The target is a histone acetyltransferase from an unclassified Paenibacillus.

Target sequence: MITQLSLHDPDILSQLWLLQHQAYRMESEAIGLKDAPPLTDTLESLQASPEVFFGLVTEEGELLGAVSVKKTRETSYEITRLMVHPEHLRKGIARSLLQHVLEVLPETSDLTVTAGSRNHAAVALYQDFGFAPEQIYEPLPGVELTVYRRTWRRHAYEA

Starting binder sequence: MSFEEEIRRQFRKLRRLAAKIYFEMEDEEDKEAIEEALEGFDEEFERSLERRDKDEAIRIIRRALELILRVGVDKEEREDLEELRSLFKEVL

Predicted starting complex, target first:
Amino acid sequence: MITQLSLHDPDILSQLWLLQHQAYRMESEAIGLKDAPPLTDTLESLQASPEVFFGLVTEEGELLGAVSVKKTRETSYEITRLMVHPEHLRKGIARSLLQHVLEVLPETSDLTVTAGSRNHAAVALYQDFGFAPEQIYEPLPGVELTVYRRTWRRHAYEA
Amino acid sequence: MSFEEEIRRQFRKLRRLAAKIYFEMEDEEDKEAIEEALEGFDEEFERSLERRDKDEAIRIIRRALELILRVGVDKEEREDLEELRSLFKEVL
Repeated sequence: MITQLSLHDPDILSQLWLLQHQAYRMESEAIGLKDAPPLTDTLESLQASPEVFFGLVTEEGELLGAVSVKKTRETSYEITRLMVHPEHLRKGIARSLLQHVLEVLPETSDLTVTAGSRNHAAVALYQDFGFAPEQIYEPLPGVELTVYRRTWRRHAYEA
Repeated sequence: MSFEEEIRRQFRKLRRLAAKIYFEMEDEEDKEAIEEALEGFDEEFERSLERRDKDEAIRIIRRALELILRVGVDKEEREDLEELRSLFKEVL
């Protein structure tokens, strides 16, 4: 079941903190980015995060994946983290988390997300959900990131 | 309920208790030690389950309990940790 996560619940907090390290460790090692923000969180800094987290929690209470969003403007949001436990990849969890975000945010919302340009699985997933590339940049040599945006489009009311 | 499901539940209880203890500590080095232990033991625990090595999984939980008990928790959390320790004491 996908639900909003309470970061003041020590069970959820400890699982989320560990999930971040598990999900980001392989990617950060492969590209030499060892101080990525999720990997530098303490339990305290994660608990204090201004982001809203949603997670897939099993009936046994295990957190298998999580997504976080942060409001950037009145109708604009950023997907700041999308994480799936390495042992549960390719089971549609990331897709389900994204679908949930789109269902709970206002329909008029603009969303952005940033992904490694060579992370083909993430890129394909975001494009399937209507995200389009907006900006490409290189924060470190050899590390190329692409910002993707999904814009709500108005019709009918423009008359 | 399988053994793997039960041992994961017990290890999650341990991690929950460690997170509670973390916020009661004042020493930053002790906080960092708790975090490093949680991450390292979680990695070892998951690998033991992938290999289906039940004895190693229990030993990992026991080592984690010993480390956390060393940091001087309050009585209630210590009693919970000692109960978990007793459950896993009988691994040969």

All structures and binding effects described here were predicted by computation, not measured.

The first mutant combined R15Y and E35A in the binder and was predicted to bind far worse than the starting design. R15, on helix 1, had only grazed target S14 and L18, whereas E35, on helix 2, had rested against target W17, T42 and L43 and hydrogen-bonded to the L43 backbone. An alanine side chain cannot make that bond, which may help explain why no reliable binding pose emerged.

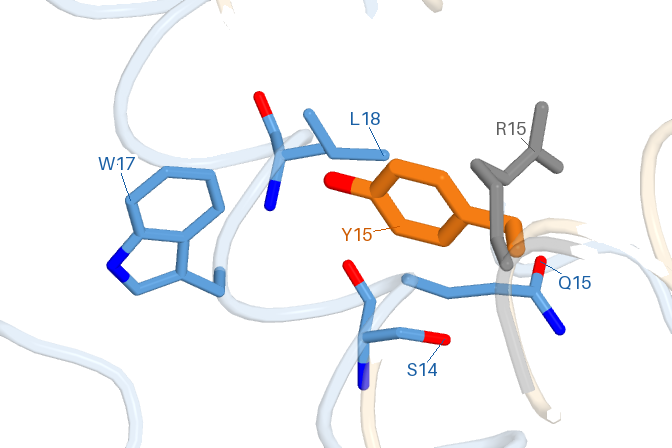
R15Y overlaid on the earlier pose near target S14, Q15, W17 and L18, with the old side chain gray, the new one orange and target residues blue. Only one of the repeated predictions is pictured each time, with dashes for its possible hydrogen bonds; the description keeps to bonds found in a majority of the models.

F23I with D42Y was expected to reduce affinity sharply. The ring of binder F23 had nestled among target L13, L43, E44 and Q47, while binder D42 had touched target L18 and hydrogen-bonded to Q22. The mutant could not be placed with confidence; isoleucine may have lacked the ring's reach, or tyrosine may have been too bulky.

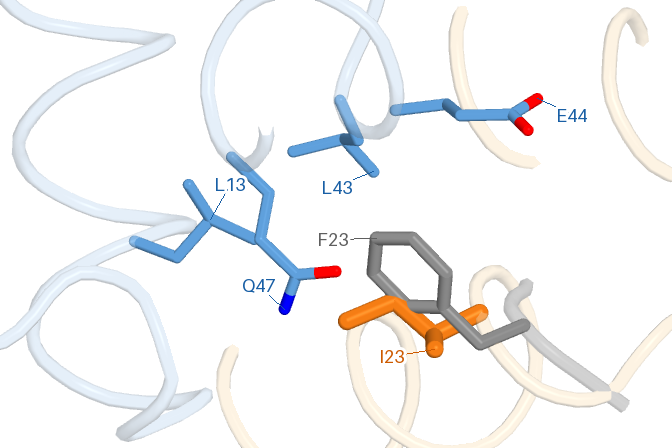
F23I overlaid on the earlier pose, with target L13, L43, E44 and Q47.

Pairing E35K with E39V on helix 2 gave a mutant that scored far below the running best. Binder E39 had lain along target W17 and H21 and formed a salt bridge with R25. Valine removed that charge, and lysine at binder position 35 could not accept a hydrogen bond as glutamate can. Without a dependable pose, the two effects were hard to separate.

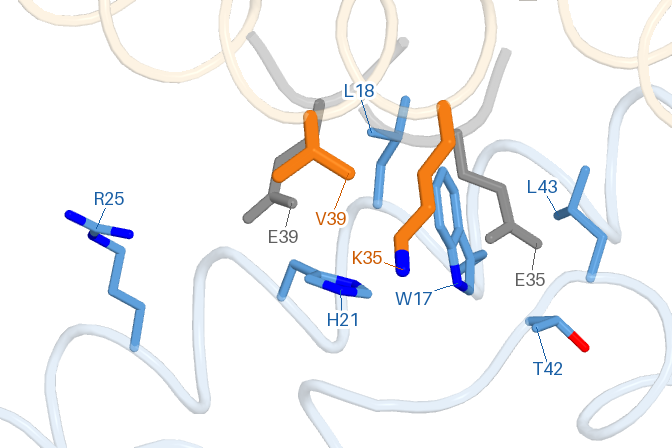
E39V and E35K with target W17, L18, H21, R25, T42 and L43.

K20R, Y22N and F23Y, all on helix 1, were predicted to diminish binding greatly. Binder K20 had contacted target P10, and binder Y22 had covered target L43 and E44. The new contacts were uncertain, but asparagine gave up an aromatic surface, and the hydroxyl added at position 23 may have been unwelcome beside the target's leucines.

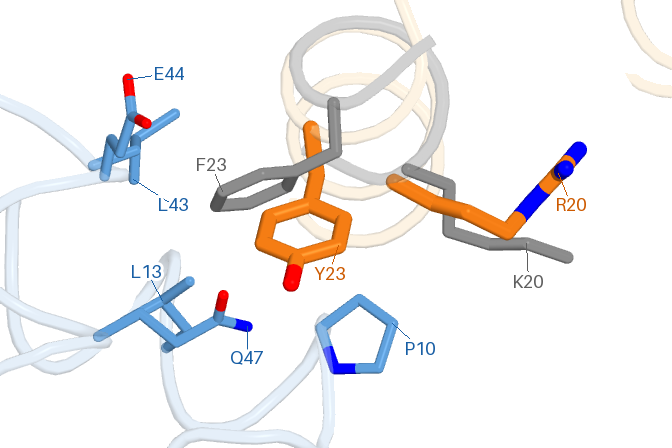
F23Y and K20R overlaid on the earlier pose, with target P10, L13, L43, E44 and Q47.

A mutant carrying R12K, F23L and E43M was predicted to bind much worse. Binder R12 had formed a salt bridge with target D11, touched Q15 and G61, and hydrogen-bonded to the E60 backbone; lysine merely brushed target E60 and E62. Binder L23 met target P10 and L13 but no longer L43, E44 or Q47, and binder M43 lost the salt bridge to target R25. Elsewhere, binder R15 gained contact with target S14 as binder R16 left target P10. The thinner contacts at positions 12 and 23 were plausible causes.

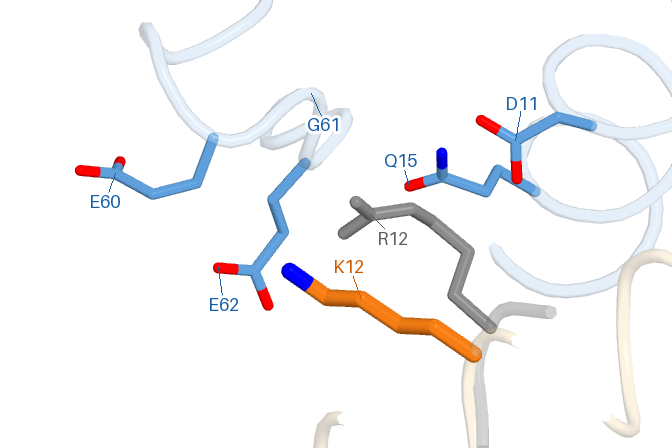
R12K with target D11, Q15, E60, G61 and E62.

Together, Y22H, F23V and E35F were expected to reduce affinity severely. They shrank the binder's aromatic cover over target L43 and E44 and put a bulky ring where glutamate had bonded to the target backbone. No convincing pose was found, perhaps because all three disturbed the same patch.

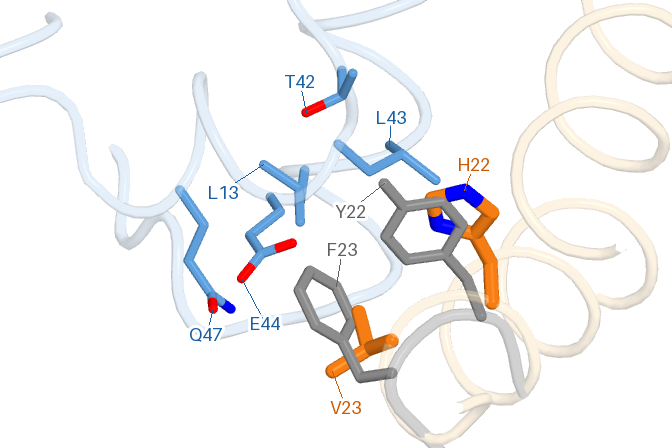
F23V and Y22H overlaid on the earlier pose, with target L13, T42, L43, E44 and Q47.

The combination of R9F, E35K and E43R scored far below the running best. Binder R9 had made no lasting target contact, so the charge reversals seemed likelier causes. Although the pose was unresolved, lysine again removed the hydrogen-bond acceptor at position 35, and arginine at position 43 could have repelled target R25.

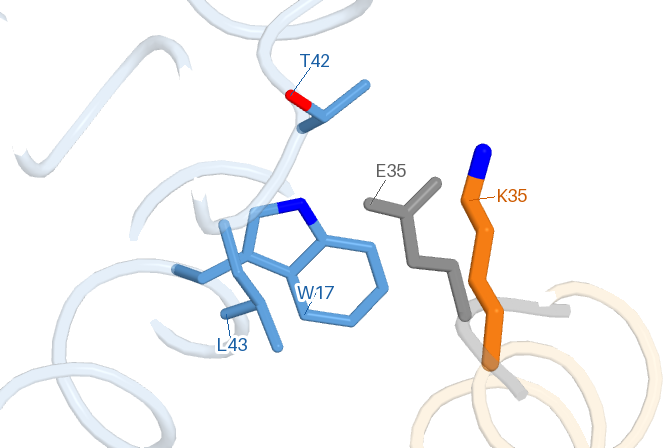
E35K with target W17, T42 and L43.

K31Q, E35A and L38G, along helix 2, were predicted to diminish binding steeply. Binder K31 had formed a salt bridge with target E44, and binder L38 had lightly touched target W17, L18 and L43. The mutant had no trustworthy pose. Besides the loss of the E35 side chain, flexible glycine may have loosened the helix.

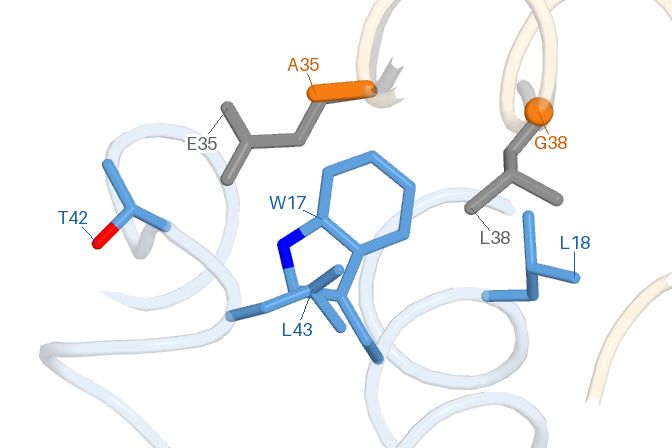
E35A and L38G overlaid on the earlier pose, with target W17, L18, T42 and L43.

With M25L, E28P and E76G, the binder was predicted to bind better, and this mutant replaced the starting design as the running best. None of these positions held a steady target contact before or after, and the salt bridge from binder K31 to target E44 disappeared, so contacts did not explain the gain. Proline early in helix 2, or the loop changes at positions 25 and 76, may have favored the bound shape.

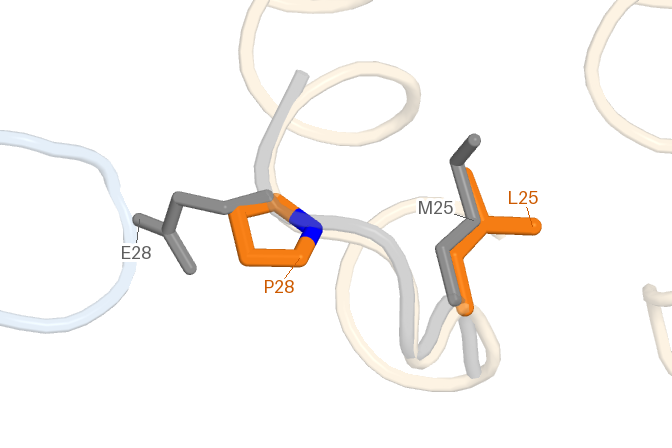
E28P and M25L, with no target residue near enough to be drawn.

On this new background, R12A and R16L were expected to reduce affinity greatly. Binder R12 had contacted target D11 and G61 and bonded to the E60 backbone, while binder R16 had leaned on target P10 and D11. The mutant could not be positioned reliably, suggesting that this acidic region suited long, positively charged side chains.

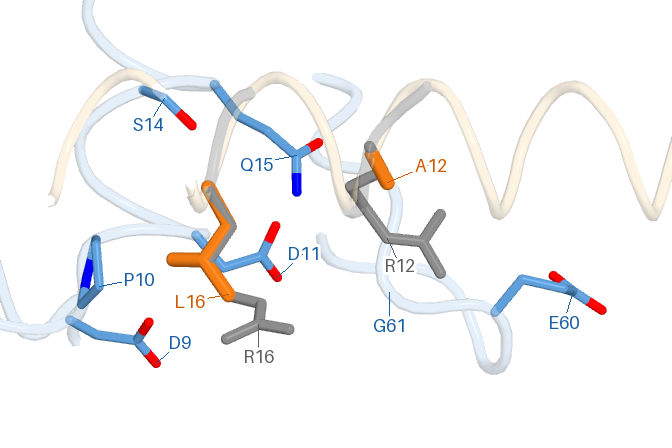
R12A and R16L overlaid on the earlier pose, with target residues including P10, D11, E60 and G61.

The Y22F, L38D and D42M mutant scored far below the running best. Binder position 22 kept its ring, but aspartate put a charge where leucine had faced target W17, L18 and L43, and methionine was a poor substitute in the hydrogen bond to target Q22. Either could have been costly, though no clear pose was available to show it.

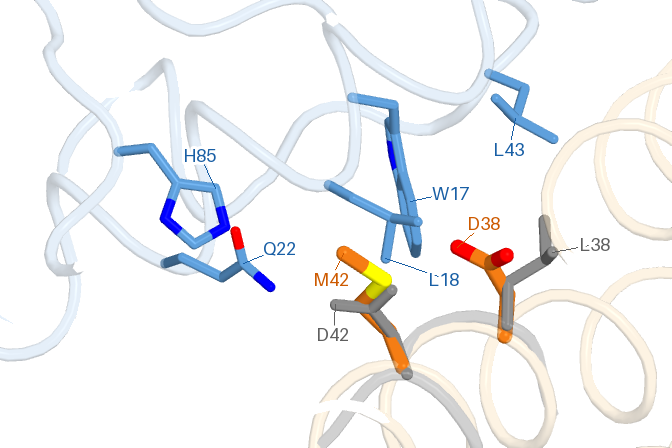
D42M and L38D overlaid on the earlier pose, with target W17, L18, Q22, L43 and H85.

R15A with E43H was predicted to boost binding, and both mutations joined the running best. Binder R15 had by now been resting on target L18, whereas alanine only skimmed S14 and L18. Binder H43 exchanged the salt bridge with target R25 for a hydrogen bond and close packing, and binder L38 settled against target W17. A smaller residue at position 15 may have let helix 2 seat more snugly, but neither mutation was tested alone.

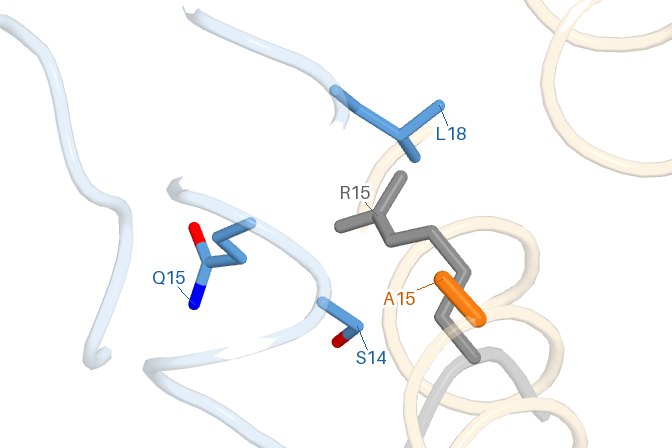
R15A with target S14, Q15 and L18.

Adding R8A and F23V produced a mutant predicted to bind far worse. Binder R8 had made only glancing contact with target H85 and E87, while F23 had still occupied the patch around target L13 and L43. The pose became uncertain, and the likelier cause was valine being too short to replace the ring.

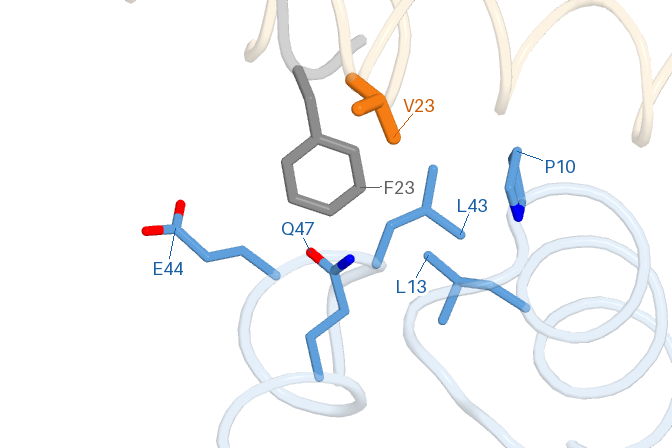
F23V with target P10, L13, L43, E44 and Q47.

F11Q, R12M and A15Q were expected to reduce affinity. Binder position 11 lost its faint touch on target L18. Binder M12 kept target G61 but gave up Q15, the D11 salt bridge and the E60 backbone bond, although binder R16 took over pairing with D11. The new glutamine at position 15 pressed on target L18, while binder L38 and H43 lost their hold on target W17 and R25, respectively. This fitted the idea that a long side chain at position 15 hindered the seating of helix 2.

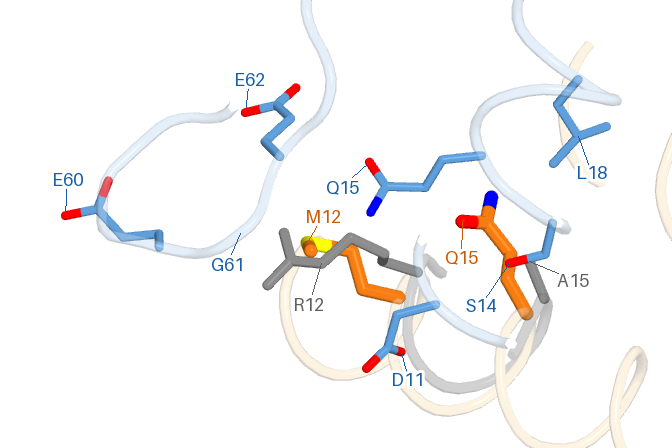
R12M and A15Q with target D11, S14, Q15, L18, E60, G61 and E62.

A mutant with E39A, H43M and I58V scored about level with the running best and was not carried forward. Binder A39 still touched target W17 but lost H21 and the R25 salt bridge, and binder M43 scarcely reached R25. Position 58, on helix 3, had no steady target contact either way. The bonds to target R25 therefore appeared dispensable in this background.

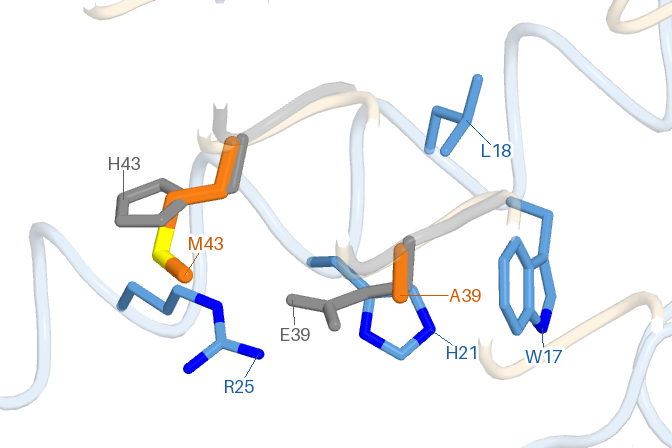
E39A and H43M with target W17, L18, H21 and R25.

The best design overall carried R15A, M25L, E28P, E43H and E76G. It was predicted to bind far better than the starting design, with a confidently modelled interface.

Final binder sequence: MSFEEEIRRQFRKLARLAAKIYFELEDPEDKEAIEEALEGFDHEFERSLERRDKDEAIRIIRRALELILRVGVDKGEREDLEELRSLFKEVL

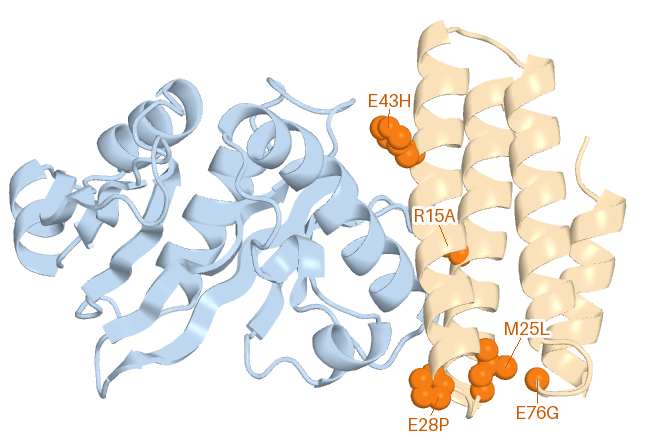
The final complex, with the target pale blue, the binder pale orange and side chains that differ from the start as orange spheres.

The predictions favored a binder that met this target with two helices, although mutations always came in groups, so each residue's role remained an inference. On helix 1, they favored arginines at positions 12 and 16 near target D11, with R12 also bonding to the target's E60 backbone. Binder A19 and K20 covered target P10, and the rings of Y22 and F23 lay over the patch around target L43. On helix 2, they favored glutamate at position 35 to bond with the target's L43 backbone, leucine at 38 against target W17, and aspartate at 42 to bond with target Q22.

Alanine at binder position 15, histidine at 43 and the mutations away from the interface accompanied the predicted gains, while salt bridges to target R25 and E44 seemed optional. The changes to avoid were those found only in mutants predicted to bind worse: replacing binder R12, F23 or E35, putting glycine or a negative charge at position 38, or installing a bulky side chain at 42.